# Shaping a minibinder against a YjbF family lipoprotein

The starting design is a 67-residue minibinder that lays two helices across strands and loops of its target, a YjbF family lipoprotein.

Target: MALVLAALAGCSNGGAGTFTRIGESLVATLATADPDAPAPTVTRARLNEIPYATISVATDATAPAYLVPLADNGGYLDYRDQAGNSVRMFGGALAGFQAVGFDLEGVRHDERDPIAHATPLALWPTEVWREYQFSQRDLGPYSIVLKCVMQPQGFETIEIVEVTYQLVRVVETCRNVRREVTNTYWMVAGTGFIWKSRQWAGPKLGHLTIEIIRPYSSS

Starting design: MIELIKKLMEIAKKAGDELKKAYKKAMKKASEEDKEEVRKINKAAWSKLGEILDALQEELEKEAKKQ

The two are predicted to dock like this:
């Protein structure tokens, strides 16, 4: 058991033999080879065999993929799968996304941003800005800057792989002269911890739905 | 005890739905000068309901462990 699951977190030892068939399958789910096959069933028992922090990430068109952190760079966590897709998170905030043909290089945040650090709802600002930074092949770098207004919209029971949470849904409407996008966060009102979010990753990809399977702990 | 806690949680969620409606009405009627105060009141109300819901969840978990 420990030998199969003993693959180290972080960037140093990801190739030291197969971590587990279970781990590889979870990490590679986003890159399904047969789009007509039903997605694998994921249980909490199967996920508990993985001794690492884990998130799930889905687009509107794909089943969830399960990713583990390979690097922690000053609070920026690089979550990756075997296909080379990566999702970078800073706290609850999407901070980057890399997949074939879709590169969100970064998201710069207002220093008051309540998503980057777990922030009790009482302390959320009404308004923040976000700068989405892109690089695409042949297009070079560019940015989209949005002004975002945050509003609680209800309390919801959310299930994440057989575990339920009682969360407040906060809707963030972001706009500039050219576009309007919506981000959604499901969080614990008293602590600010975000268990689920739907965050914009650019005009080509649209939104990522991100769920926390097992929270990352740096200490 | 568990059934009582669950019923109280449903009441808190319904209060959230009513708060959403009240906020929309208040913002439509508010002058631009008053909108920031309405936003502050709304945030405080959601925060208090959230604290109540968090506390009820803790009590539910305690009761579930007792069997």

Every residue numbered above 100 here is the target's, and the rest are the binder's. Helix 1 follows the strands, placing Met9, Lys13, Lys20 and Tyr23 along a surface that includes Gln151, Gln153, Phe155, Thr157 and Gln166. Helix 2 gathers Trp46, Leu49 and Leu53 around Phe155 and reaches the loops at Ala122, Thr126 and Gly190.

All structures and binding changes are computed predictions, unconfirmed by measurement.

## The loop around Ala122

Round 1 makes the mutation K43N. The original lysine rests on Ala122 and hydrogen-bonds to the backbone of Trp124. K43N is predicted to improve binding and becomes the running best. Asn43 trades those contacts for packing against Leu121, so a shorter, neutral side chain may fit this loop more comfortably.

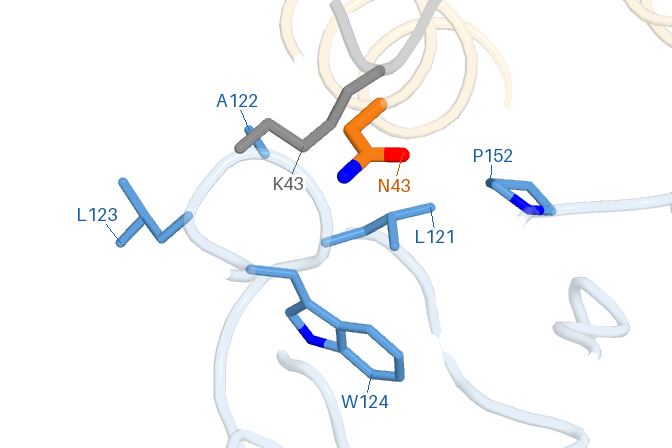
K43N beside target Leu121, Ala122 and Trp124, with the old side chain gray, the new one orange and target residues blue. These views use one predicted model apiece and draw its polar contacts as dashes; a bond that most other predictions lack is treated as absent in the text.

## Helix 1 and the strand glutamines

Round 2 tries M9Y, replacing a methionine that lies against Gln166. For M9Y, predicted binding to the target is far lower, and Met9 stays. The variant cannot be placed reliably, so its contacts are unknown. A rigid ring may not fit where a flexible chain does.

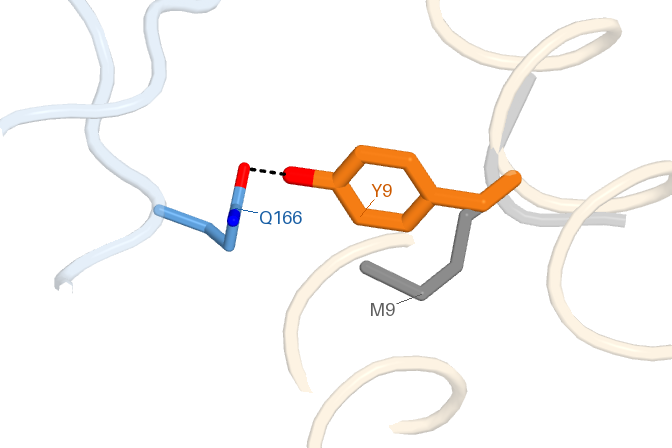
M9Y beside target Gln166.

Round 3 introduces K20Y. Lys20 packs against Gln153 and hydrogen-bonds to it, with the positive Arg169 nearby. In the modelled complex, K20Y is an affinity-enhancing change, and it is carried forward. Tyr20 preserves the Gln153 interactions and adds packing against Gln151, while Gln57 gains a hydrogen bond to Gln166. Broader packing and relief of charge repulsion probably both help.

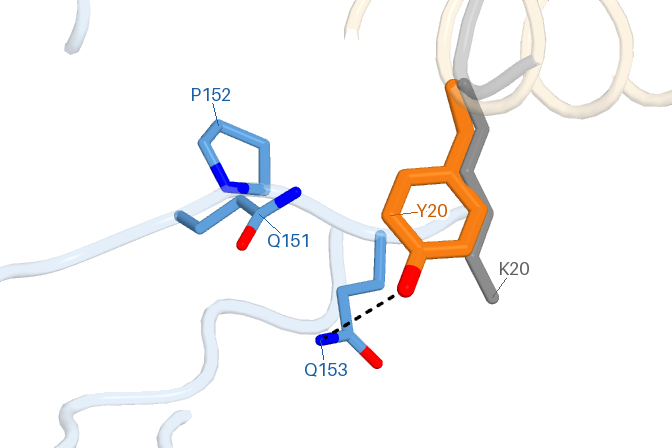
K20Y with target Gln151, Pro152 and Gln153.

Round 4 uses Y20N to exchange that ring on Gln151 and Gln153 for a small amide. The predicted consequence is that binding worsens, so the tyrosine remains. Asn20 only grazes the strand. The Lys13–Thr157 and Gln57–Gln166 hydrogen bonds disappear, as does Trp46's contact with Val168. Neutrality alone seems insufficient at position 20 without reach.

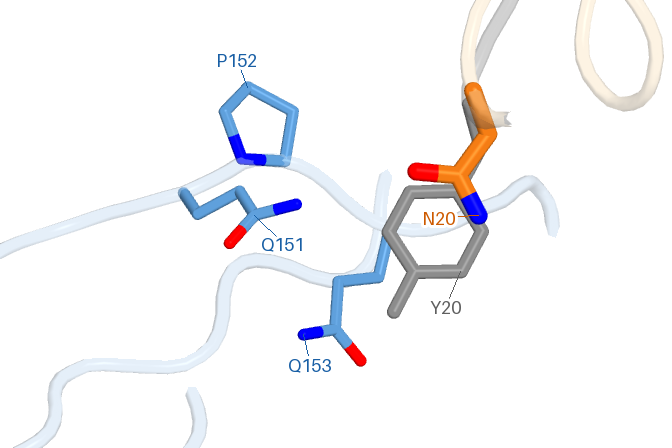
Y20N with target Gln151, Pro152 and Gln153.

Round 5 pairs D17N with Y20F. Asp17 just brushes Gly154, while Tyr20 both packs and hydrogen-bonds along the strand. The pair is predicted to weaken binding and is dropped. Asn17 makes no lasting contact, and Phe20 keeps the packing but loses the bond to Gln153. The missing hydroxyl is a plausible cause, though D17N may contribute.

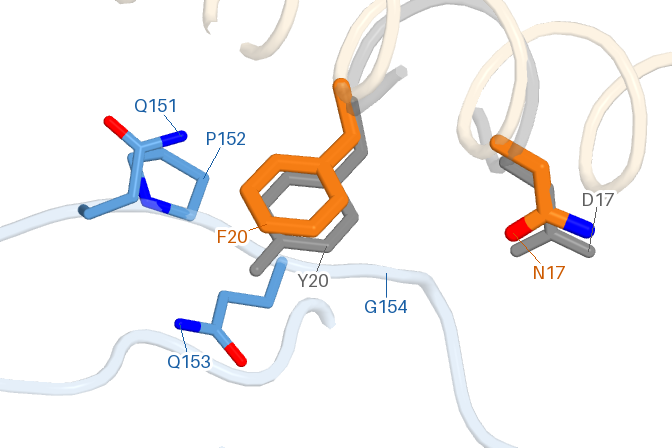
Y20F and D17N along target Gln151 to Gly154.

## Helix 2 across the loops and strands

Round 6 combines N43V and L53Q. In the running best, Asn43 now only skims Leu121, Ala122, Trp124 and Pro152, and Leu53 sits against Phe155. For this pair, computed binding is far lower, and neither mutation is kept. No dependable pose emerges. Valine suits helices poorly, and glutamine puts a polar group at a hydrophobic contact, so either could be responsible.

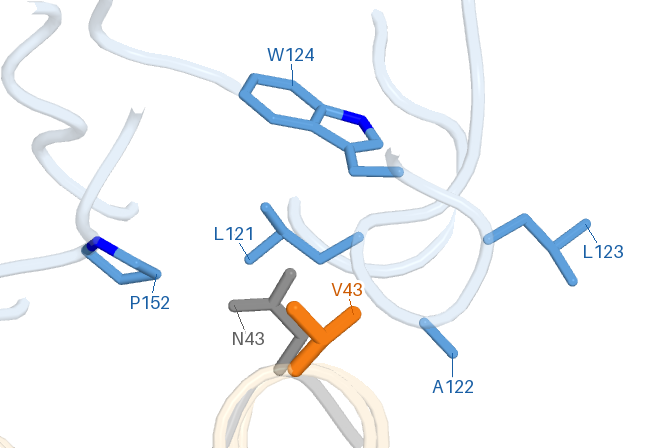
N43V, laid onto the earlier design's pose, near target Leu121, Ala122, Trp124 and Pro152.

Round 7 tests E36Y at a glutamate that scarcely reaches Thr126. For the binder in complex with the target, E36Y is predicted to reduce affinity, and it is set aside. Tyr36 does pack against Thr126, but the distant Gln57–Gln166 hydrogen bond is lost. A new contact at one end of a helix may come at a cost to the other.

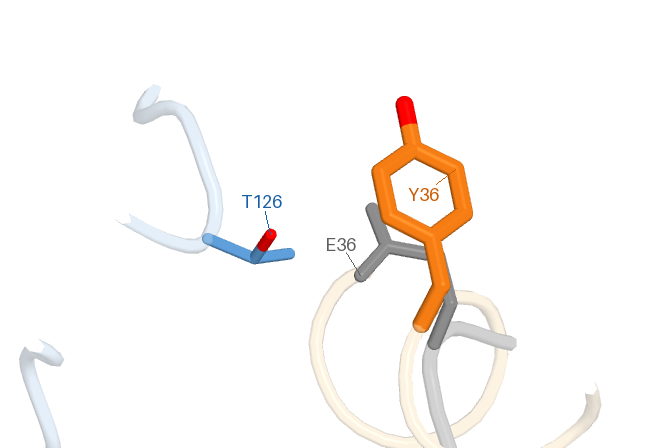
E36Y beside target Thr126.

## The surface around Phe155

Round 8 makes G16N and W46F together. Gly16 lightly touches Phe155, while Trp46 covers Leu121, Val168 and the stretch from Pro152 to Phe155. Predicted binding worsens sharply, leaving the running best unchanged. Without a trustworthy pose, crowding at position 16 and reduced coverage at position 46 are only possibilities.

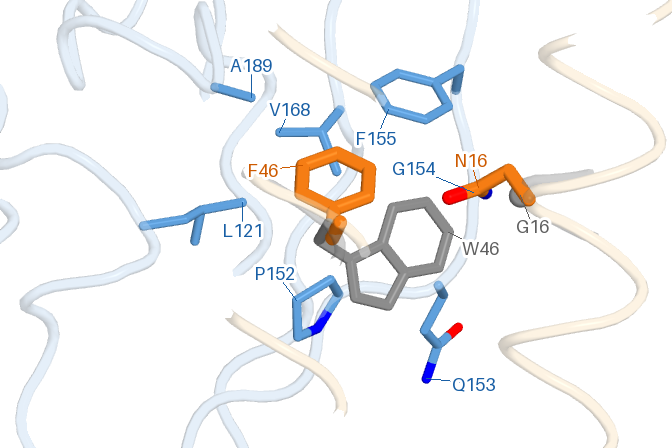
W46F and G16N, laid onto the earlier design's pose, with target Leu121, Pro152, Phe155 and Val168.

Round 9 changes only that glycine at the edge of Phe155, through G16W. The mutation is predicted to weaken binding greatly, and Gly16 stays. Again the binder finds no convincing placement. Both replacements tried here are consistent with there being little room for a side chain.

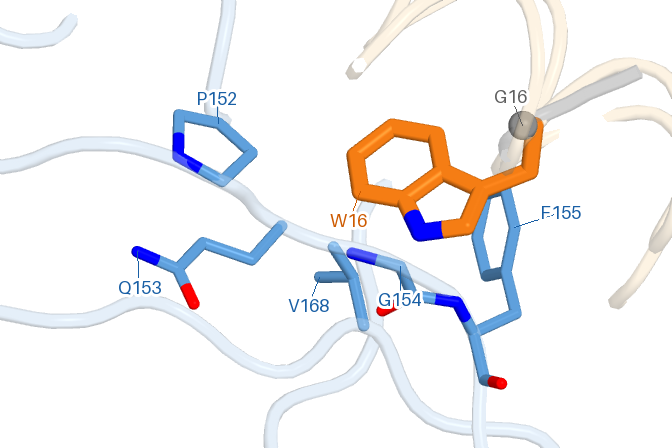
G16W, laid onto the earlier design's pose, near target Pro152 to Phe155 and Val168.

Round 10 joins Y20F with G50Y. Tyr20 engages Gln151 and Gln153, and Gly50 makes glancing contact with Phe155 and Ala189. For this combination, expected binding is far lower, and it is discarded. Tyr50 packs against Phe155, Leu167, Val168, Val188 and Ala189 and bonds to the Gln166 backbone, while Arg39 gains contact with Val149. However, Met9 leaves Gln166, Trp46 leaves Val168, and the hydrogen bonds from positions 20 and 57 vanish. The new ring may wedge the interface apart, although its effect cannot be separated from that of Y20F.

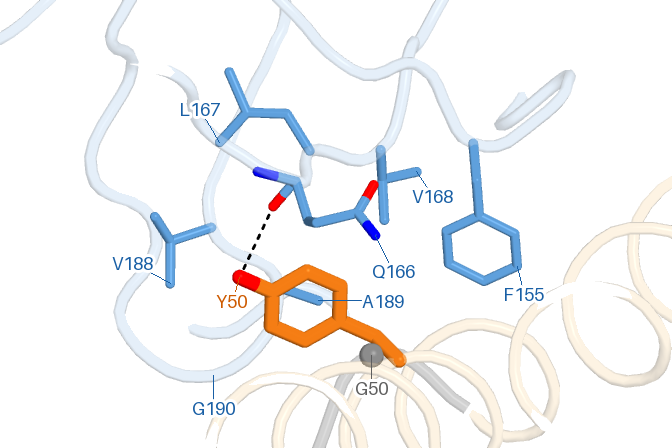
G50Y among target Phe155, Gln166, Val168, Val188 and Ala189.

Round 11 brings in Y23H and W46Y. Tyr23 leans on Gln151, and Trp46 spans the patch bounded by Leu121, Phe155 and Val168. In the modelled complex, the pair enhances affinity, and both mutations join the running best. His23 hydrogen-bonds to Gln151. Tyr46 keeps Leu121, Pro152, Gly154 and Phe155 but releases Gln153 and Val168, while Lys13 gains packing on Phe155 and loses its bond to Gln166. Histidine may complement the glutamine's amide while tyrosine covers enough of the patch, but neither mutation is tested alone.

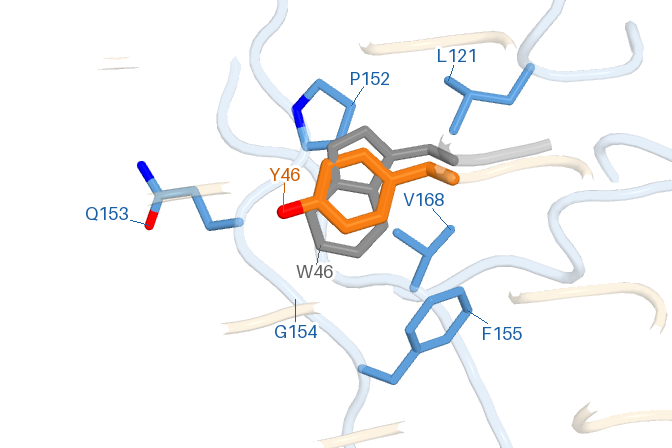
W46Y against target Leu121, Pro152, Gly154 and Phe155.

## The strands beneath helix 1

Round 12 tries K13M, where the lysine lies on Phe155 and hydrogen-bonds to Thr157. The computed consequence is that binding worsens, so Lys13 is retained. Met13 packs against Phe155 and Glu156 but cannot donate a hydrogen bond, and Gln57 loses its hold on Gln166. The lysine's polar tip appears to matter.

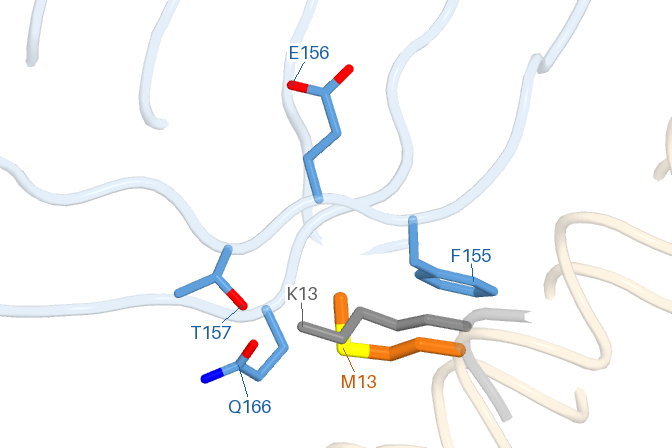
K13M with target Phe155, Glu156, Thr157 and Gln166.

Round 13 combines M9A and Y20H, altering the methionine on Gln166 and the tyrosine on Gln151 and Gln153. Together they are predicted to weaken binding severely, and both are rejected. Ala9 has no steady partner, His20 keeps only the packing against Gln153, and the Gln57–Gln166 hydrogen bond goes. Shortening both side chains probably loosens helix 1, with each one's share unknown.

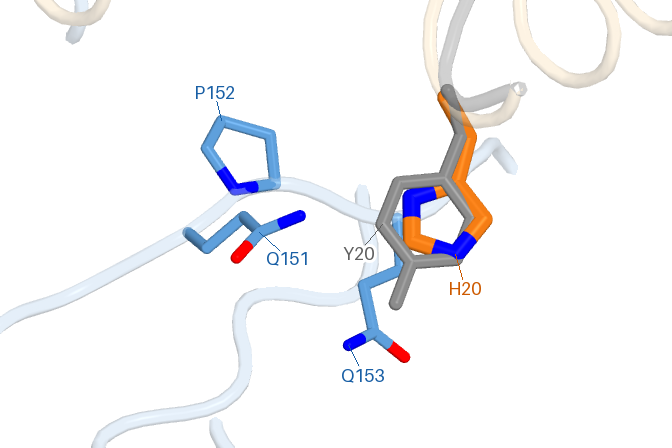
Y20H with target Gln151, Pro152 and Gln153.

## The loops beside helix 2

Round 14 makes R39E and S47A. Arg39 rests against Thr126, and Ser47 against Ala122. For these mutations, predicted binding is lower, and the running best stands. Glu39 still meets Thr126, but Ala47 hardly reaches Ala122 and Ala189, and His23 loses its bond to Gln151. Either the charge reversal or the thinner loop contact could account for this.

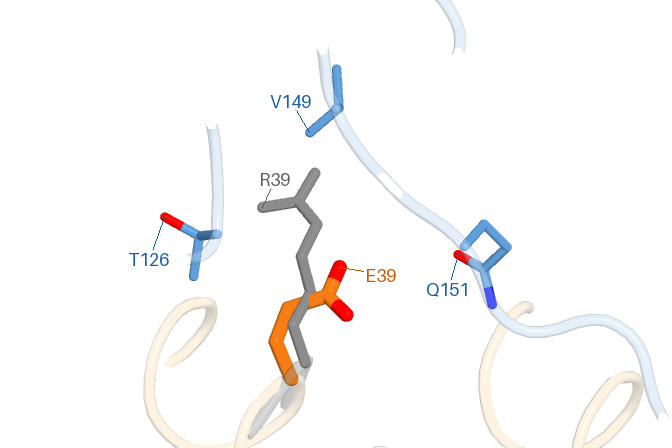
R39E near target Thr126, Val149 and Gln151.

Round 15 pairs S47V with E51D. Ser47 contacts Ala122, whereas Glu51 has no consistent contact with the target. For the complex, this is predicted to be an affinity-enhancing change, and both mutations are kept. Val47 nestles among Leu121, Ala122 and Ala189, and Asp51 brushes Gly190. Asn43 gains a hydrogen bond to the Leu121 backbone, Tyr46 reaches Val168, and Leu53 meets Gln166. Valine filling a small hydrophobic gap is a likely explanation, though E51D may share the credit.

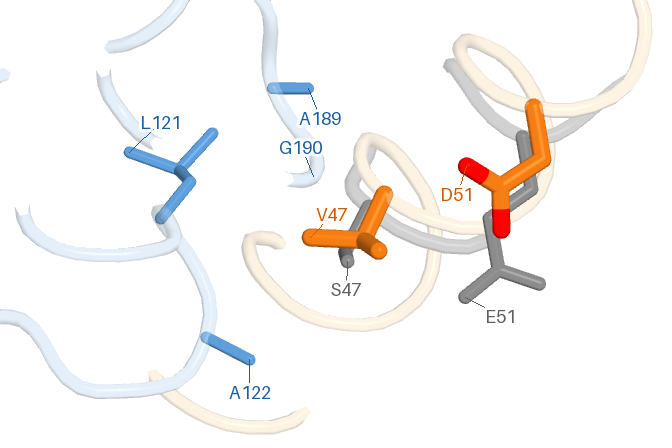
S47V and E51D with target Leu121, Ala122, Ala189 and Gly190.

## The whole interface

The best design overall comes from round 15 and carries K20Y, Y23H, K43N, W46Y, S47V and E51D. It is predicted to bind far better than the start, and its interface is modelled with confidence.

Final design: MIELIKKLMEIAKKAGDELYKAHKKAMKKASEEDKEEVRKINNAAYVKLGDILDALQEELEKEAKKQ

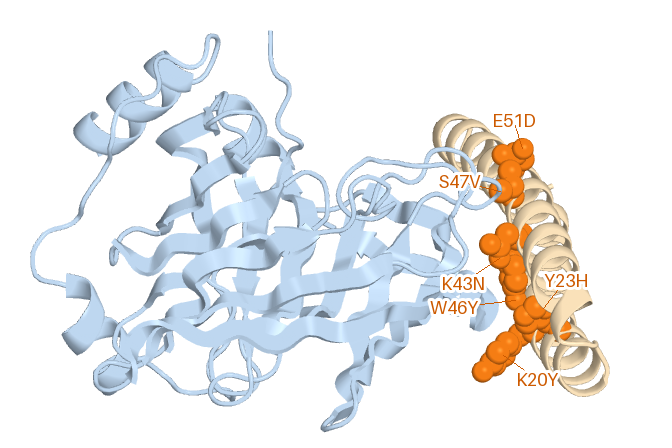
The final complex, with the target pale blue, the binder pale orange and side chains that differ from the start as orange spheres.

The predictions favor a hydrophobic center on helix 2. It has an aromatic ring at position 46 over Leu121, Pro152, Gly154, Phe155 and Val168, leucines at 49 and 53 against Phe155, and a compact nonpolar side chain at 47 between the loops.

Around that center, they favor side chains that can hydrogen-bond: Lys13 to Thr157 and Gln166, Tyr20 to Gln153, His23 to Gln151, Arg39 to Thr126, Asn43 to the Leu121 backbone, and Gln57 to Gln166. Position 20 fares best with both a ring and a hydroxyl, and position 9 with flexible methionine.

They disfavor large rings at positions 9, 16 and 36, a short amide at 20, and a purely nonpolar side chain at 13. Paired mutations also suggest, less firmly, keeping glycine at 50 and avoiding a polar residue at 53 or an acid at 39. On this surface, added contact seems to pay only when the rest of the interface stays largely in place.